Student: The target is a DIP1984 family protein, with this sequence: MKLPEALLLRSDQQKKIISLKQRINANVLVQDGDQPSEDPNELLKQVFSLIQEFQKLSYAIHETNALTKLNDGRSLLALLTLRDEFVEQHKTLTAAISNTSRESCLLYTS

The starting binder is a nanobody, numbered sequentially along its chain: QVQLVESGGGLVQAGGSLRLSCAASESIFSLSAVGWFRQAPGPEREFVATILILLGMTYYRNSVKGRFTISRDNAKNTVYLQMNNMKPEDTAVYYCAAQEELRRPREEYYDYWGQGTQVTVSS

Predicted structure:
Amino acid sequence: MKLPEALLLRSDQQKKIISLKQRINANVLVQDGDQPSEDPNELLKQVFSLIQEFQKLSYAIHETNALTKLNDGRSLLALLTLRDEFVEQHKTLTAAISNTSRESCLLYTS
Amino acid sequence: QVQLVESGGGLVQAGGSLRLSCAASESIFSLSAVGWFRQAPGPEREFVATILILLGMTYYRNSVKGRFTISRDNAKNTVYLQMNNMKPEDTAVYYCAAQEELRRPREEYYDYWGQGTQVTVSS
């Protein structure tokens, strides 16, 4: 599973957990003489199982982020900084080319 | 198989505070809910408060909302009832009770019971 897909799944699981908690509230304190529309014990089992899946997925997301940093020796911040350096170098070179009117340098650096 | 032991009962003046403790003999994570009932002079134990152990969700009898707070300490296998702004009407024997499976907070749906602790609120 790719990281963006994992983040979407975790967000969906969180929404389902909130919904299950609200359904538990509605089914624990019903009026005398009324029956709960859903079994609160079954809802509790469902939310507990979903929380365990959420925790496993959250751990895997954290582990993927940590391994990405460790494997290449650089952080995501370092990679973004490097991209910004390339952007600045391109701007500087483009400005220098405009002063000298050299289009071949632009093709070489692009 | 779970044994529940209450403590913290006693005499308090009206407007005062008291904290009850319920220690479980085993991990409370084997239980769905732990709560408190009380029996004043009269035939029935009445629901006071309950907490869902895994989720921490709490439920209260309307007459104690805002005055009583139920909480849990997972490391100590203990559930607490903090009783503030106490009234003579709160005088009762307080019982800790637990459910293995989550049900409505009615006396007949609790599987384990403590021995009770007397709470007396003098005017």
């Amino acid at each position: 599973m790719k990281l963006p897909e994992a983040l979407l799944l975790r967000s969906d699981q969180q929404k389902k957990i909130i919904s299950l908690k609200q359904r538990i509230n509605a089914n624990v304190l019903v009026q005398d003489g009324d029956q709960p529309s859903e079994d609160p014990n079954e809802l509790l089992k469902q939310v507990f199982s979903l929380i365990q899946e959420f925790q496993k997925l959250s751990y895997a997301i954290h582990e993927t982020n940590a391994l990405t940093k460790l494997n290449d020796g650089r952080s995501l911040l370092a990679l973004l900084t490097l991209r910004d350096e390339f952007v600045e170098q391109h701007k500087t070179l483009t400005a220098a080319i405009s002063n000298t009117s050299r289009e071949s340098c632009l093709l070489y650096t692009s | 198989q779970v044994q529940l032991v209450e403590s913290g009962g006693g005499l308090v003046q009206a407007g005062g505070s008291l904290r009850l403790s319920c220690a479980a003999s085993e991990s409370i994570f084997s239980l769905s809910a732990v709560g408190w009932f009380r029996q004043a002079p009269g035939p029935e134990r009445e629901f006071v408060a309950t907490i869902l152990i895994l989720l921490g969700m709490t439920y209260y009898r309307n007459s104690v909302k805002g005055r009583f707070t139920i909480s849990r300490d997972n490391a100590k296998n203990t559930v607490y009832l903090q009783m503030n702004n106490m009234k003579p009407e709160d005088t009762a024997v307080y019982y800790c009770a637990a459910q293995e499976e989550l049900r409505r907070p009615r006396e007949e749906y609790y599987d384990y019971w403590g021995q009770g602790t007397q709470v007396t609120v003098s005017s």

Tutor: All the structures and changes in binding we discuss are computed predictions, and none is confirmed by measurement.

Student: Is binding impaired by E101L, in the binder's CDR3?

Tutor: No, it's predicted to be preserved. The glutamate rests against target N41, whereas leucine only grazes it, and binder L102 also stops packing against N41. The more hydrophobic side chain brings no advantage, so the starting design remains the parent sequence, on which the next mutation is made.

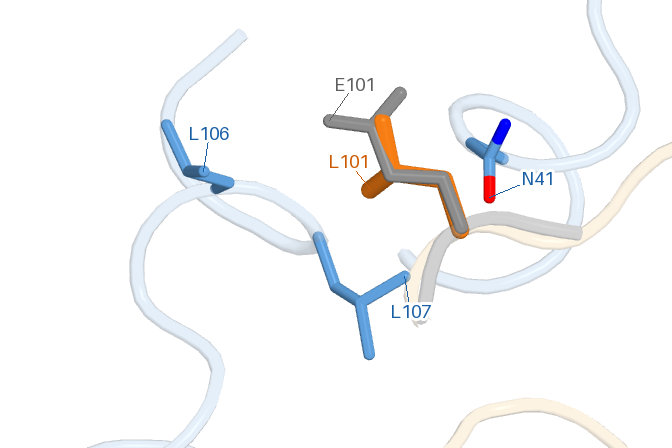
Binder mutation E101L near target N41, L106 and L107, with the old side chain gray, the new one orange and target residues blue. Dashes in these pictures mark polar contacts in a single prediction; a bond that most other predictions lack is treated as absent in the text.

Student: Predict the direction in which E101V shifts affinity for the target.

Tutor: Downward; predicted affinity drops. The variant has no reliable modelled pose, so the fate of the contact with target N41 is unknown. Since leucine is tolerated, losing the charge is unlikely to be the whole cause. Valine branches next to the backbone, which may suit this loop poorly.

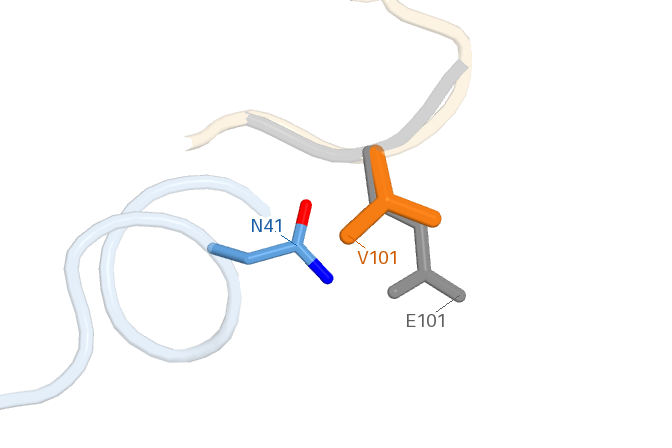
Binder mutation E101V beside target N41.

Student: Is the Y59V variant, in CDR2, going to bind the target worse?

Tutor: Yes, it's expected to bind worse. Binder Y59 hydrogen-bonds to target N25 and lies against N25, V28 and L29. The variant cannot be placed with confidence, but valine is much shorter and has no hydroxyl, so it probably cannot fill either role.

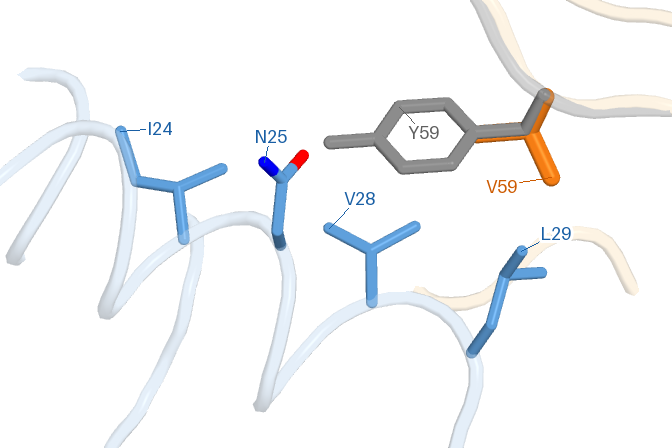
Binder mutation Y59V with target I24, N25, V28 and L29.

Student: Back in CDR3, is binding impaired by L102H?

Tutor: Yes, the prediction is that it's impaired. Binder L102 nestles among target V28, P40, N41 and L44, and its backbone hydrogen-bonds to N41. No dependable pose emerges with histidine. A flat, polar ring is plausibly a poor match for this mostly hydrophobic patch.

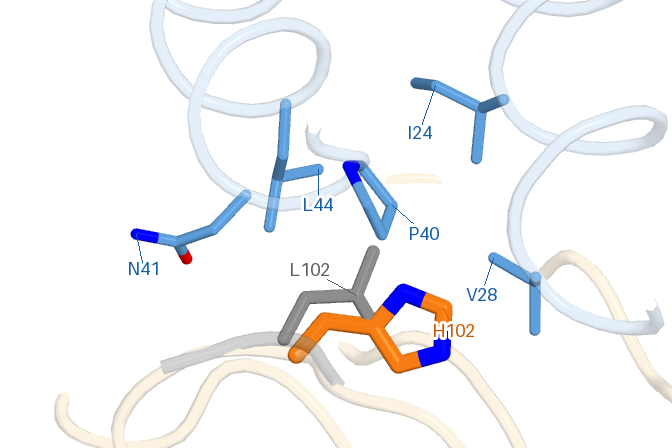
Binder mutation L102H among target V28, P40, N41 and L44.

Student: Which way does L102R shift affinity?

Tutor: Downward; affinity is expected to fall. Again the pose is uncertain, so there are no new contacts to compare. Arginine would bring a long, charged side chain to the same patch, and the two results together suggest a preference for a nonpolar one. The parent sequence keeps leucine.

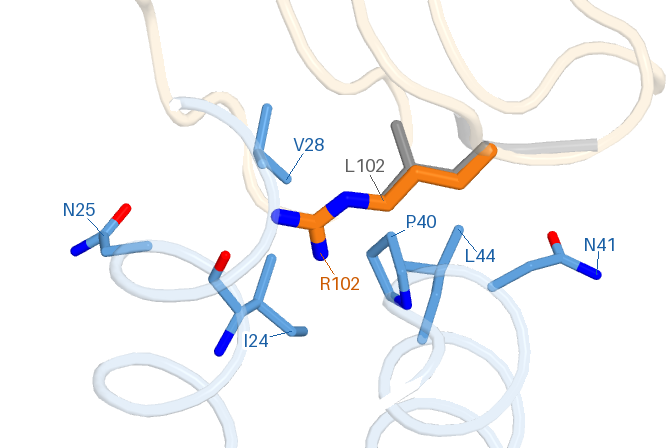
Binder mutation L102R among target N25, V28, P40, N41 and L44.

Student: Is the P105L variant, also in CDR3, going to bind worse?

Tutor: No, it's predicted to bind far better. Proline sits against target V28; leucine keeps that contact and adds a hydrogen bond between its own backbone and that of V28. Binder R104 also gains a hydrogen bond to the backbone of target Q31. Proline has no amide hydrogen and restricts the chain's shape, so removing it may let the loop pair with the target's backbone. That could matter more than leucine's side chain, though this trial cannot separate the two. P105L joins the parent sequence.

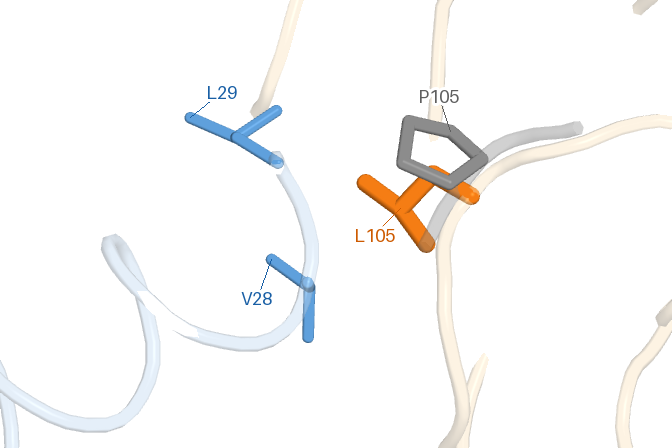
Binder mutation P105L beside target V28 and L29.

Student: Is binding impaired by F29R, in the binder's CDR1?

Tutor: No, modelled binding is preserved. In the parent sequence, binder F29 leans on target T100. Arginine finds no lasting contact and the binder shifts position, which suggests that the ring's contact contributes little. The mutation is not carried forward.

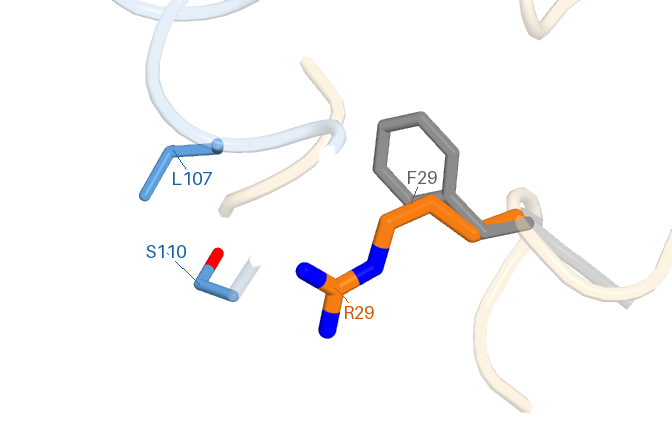
Binder mutation F29R with target L107 and S110.

Student: Predict the direction in which R104S, in CDR3, shifts affinity.

Tutor: Downward; computed affinity drops. Binder R104 hydrogen-bonds to the backbone of target V30, Q31 and D34, and lies against V30 and P36. Serine trades all that for a hydrogen bond to the backbone of target V28, and the pose moves. Arginine's reach and hydrogen-bond donors appear well suited to this target loop, which serine is probably too short to span.

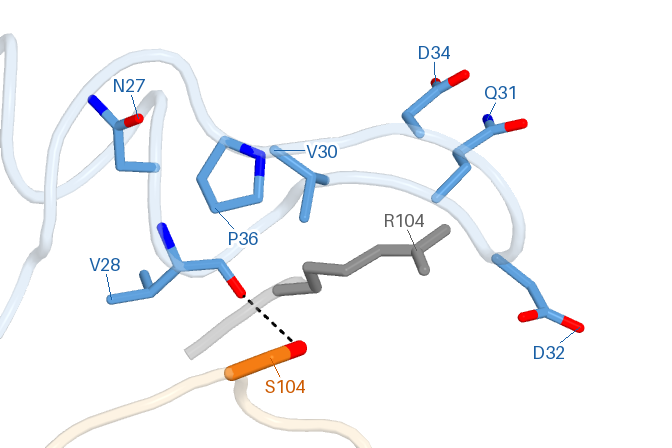
Binder mutation R104S with target V28, V30, Q31, D34 and P36.

Student: Is the Y59A variant going to bind worse?

Tutor: Yes, far worse, by prediction. Its placement on the target is unresolved, but a methyl group can hardly replace the tyrosine's hydrogen bond to target N25 or its packing across N25, V28 and L29. As with valine, the ring and hydroxyl disappear together, so we cannot tell which matters more.

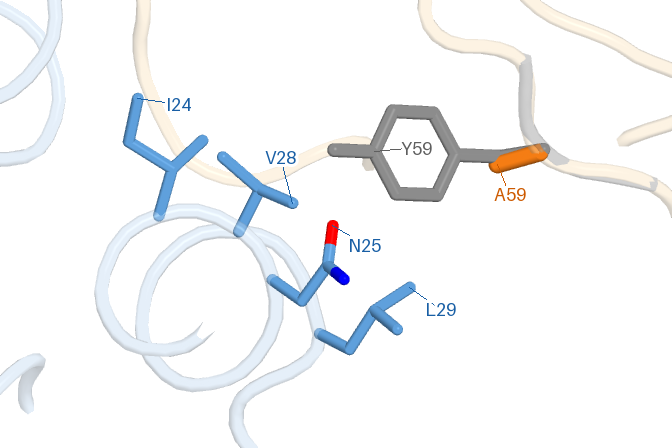
Binder mutation Y59A with target I24, N25, V28 and L29.

Student: Is binding impaired by L55Y, in CDR2?

Tutor: Yes, it's predicted to be severely impaired. Binder L55 contacts L44 and V47 on a target helix. Tyrosine keeps V47 and reaches target I51, but loses L44, and the binder is displaced. This hydrophobic surface may be unable to accommodate a long ring with a polar tip without disturbing the rest of the fit.

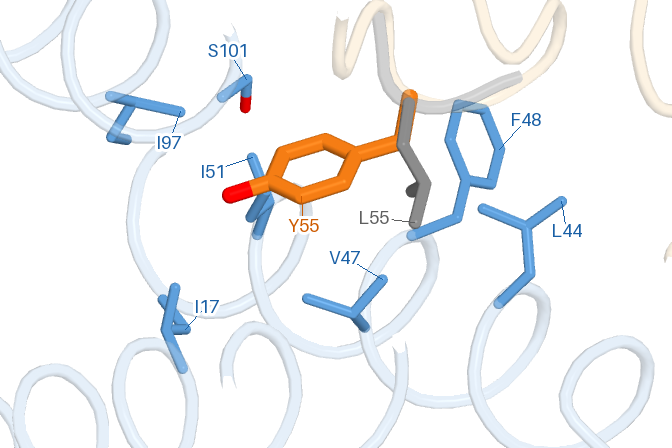
Binder mutation L55Y with target L44, V47, F48 and I51.

Student: In which direction does S30N, in CDR1, move affinity?

Tutor: Neither; predicted affinity is about unchanged. The pose shifts, but neither serine nor asparagine makes a persistent contact with the target, so there seems little to gain or lose. The parent sequence keeps serine.

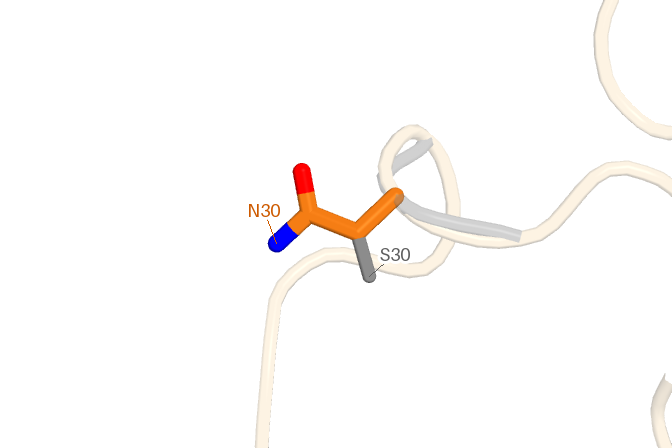
Binder mutation S30N, with no target residue close enough to be drawn.

Student: Is the E101D variant going to bind worse?

Tutor: No, it's expected to bind about equally. Aspartate keeps the negative charge and, although shorter, still rests against target N41 as glutamate does. With no clear gain, E101 stays.

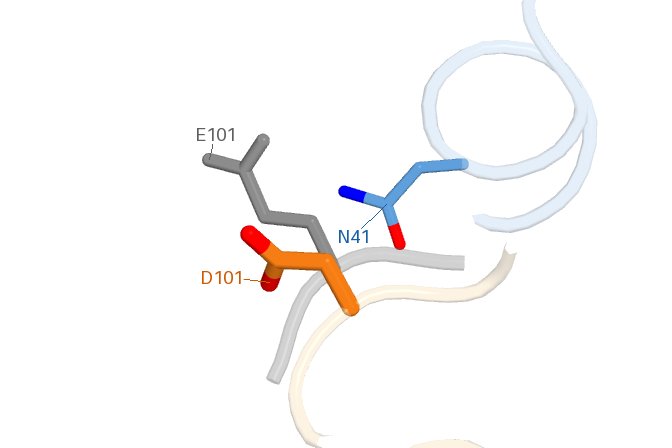
Binder mutation E101D beside target N41.

Student: Does F29Y impair binding?

Tutor: No, binding is computed to hold steady. Tyrosine meets target T100 just as phenylalanine does, and its added hydroxyl finds no hydrogen-bond partner on the target. The parent sequence is unchanged.

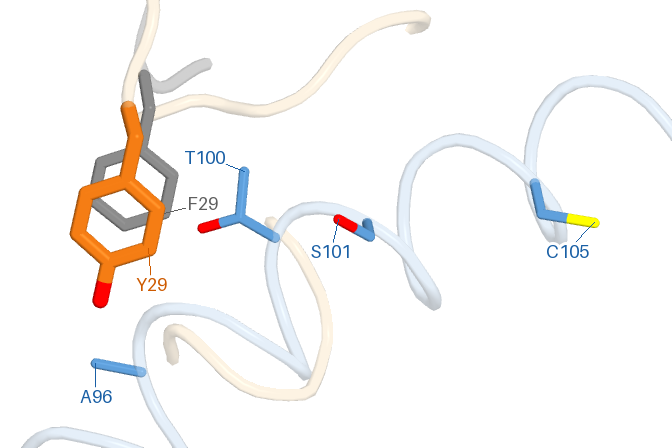
Binder mutation F29Y near target A96, T100, S101 and C105.

Student: Predict how F29M shifts affinity.

Tutor: In neither direction; modelled affinity stays about level. Methionine gives up the contact with target T100, and the binder settles somewhat differently. Aromatic, charged and flexible nonpolar replacements all fare alike here, so this position seems to carry little of the interface. Binder F29 is retained.

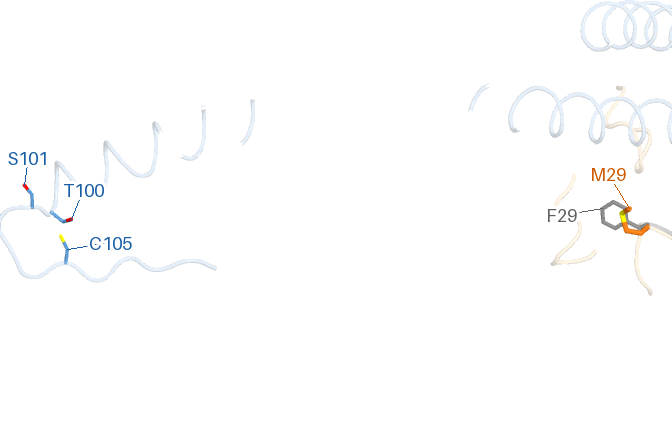
Binder mutation F29M near target T100, S101 and C105.

Student: Is the L55S variant going to bind worse?

Tutor: No, about equally, according to the prediction. Serine only brushes target L44 and V47, where leucine packs against both. However, binder L52 and L54 now contact L44, which may make up for the loss. Neighbours seem able to cover for a small side chain here more easily than the site accepts a bulky one. The parent sequence keeps L55.

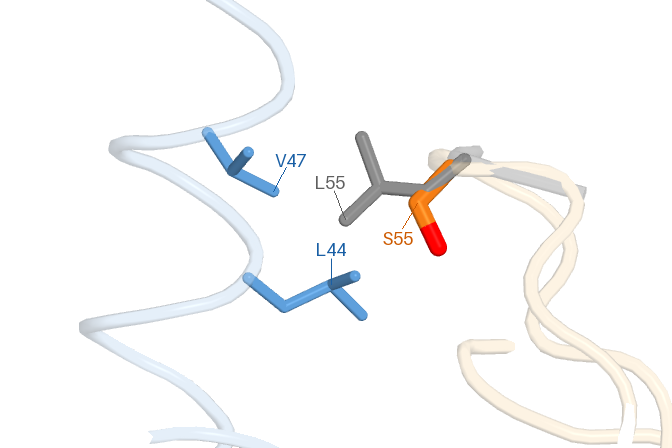
Binder mutation L55S beside target L44 and V47.

Student: Is binding impaired by L55I?

Tutor: Not at all; it's predicted to be enhanced. Isoleucine keeps leucine's contacts with target L44 and V47 and adds F48 and I51. Binder L54 also gains contact with target L44, although binder R104 loses its hydrogen bond to the backbone of target D34. Leucine and isoleucine are the same size and branch differently, so the gain probably comes from a shape that better fits the helix face. L55I joins the parent sequence.

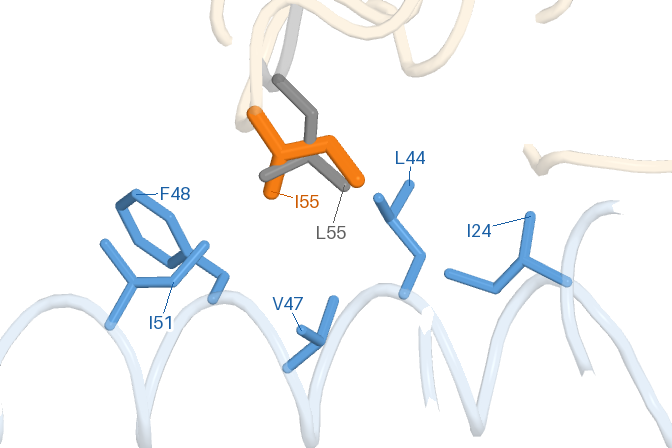
Binder mutation L55I with target L44, V47, F48 and I51.

Student: Which design comes out best overall?

Tutor: The one carrying L55I/P105L. It is predicted to bind far better than the starting nanobody, with moderate confidence in its modelled interface. Its sequence is: QVQLVESGGGLVQAGGSLRLSCAASESIFSLSAVGWFRQAPGPEREFVATILILIGMTYYRNSVKGRFTISRDNAKNTVYLQMNNMKPEDTAVYYCAAQEELRRLREEYYDYWGQGTQVTVSS

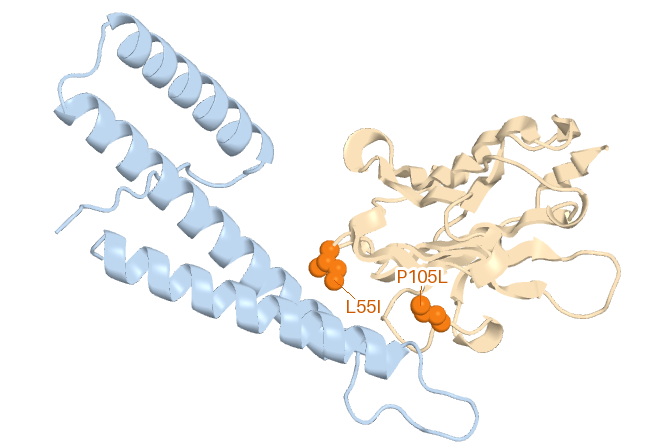
The whole final complex, with the target pale blue, the binder pale orange and the L55I/P105L side chains as orange spheres.

Student: What does this target want from a binder?

Tutor: The predictions favor hydrophobic packing on its helices, together with hydrogen bonds along its backbone from V28 into the following loop. In the binder's CDR2, that means L54 and I55 against the helix face formed by target L44, V47, F48 and I51, and a tyrosine at 59 to bond with target N25 and cover V28 and L29.

In CDR3, they favor leucine at 102 for the patch around target P40 and L44, and arginine at 104 to reach the target loop. Position 105 does better with leucine, whose backbone pairs with target V28. In the final model, binder R104 and R106 form salt bridges with target D32, and binder M57 touches target K21, though no trial mutates L54, M57 or R106.

Binder positions 29 and 30 tolerate the replacements tried, and 101 accepts leucine or aspartate, all without clear benefit. The predictions argue against proline at 105, tyrosine at 55, valine at 101, polar or charged side chains at 102, and small ones at 59 or 104.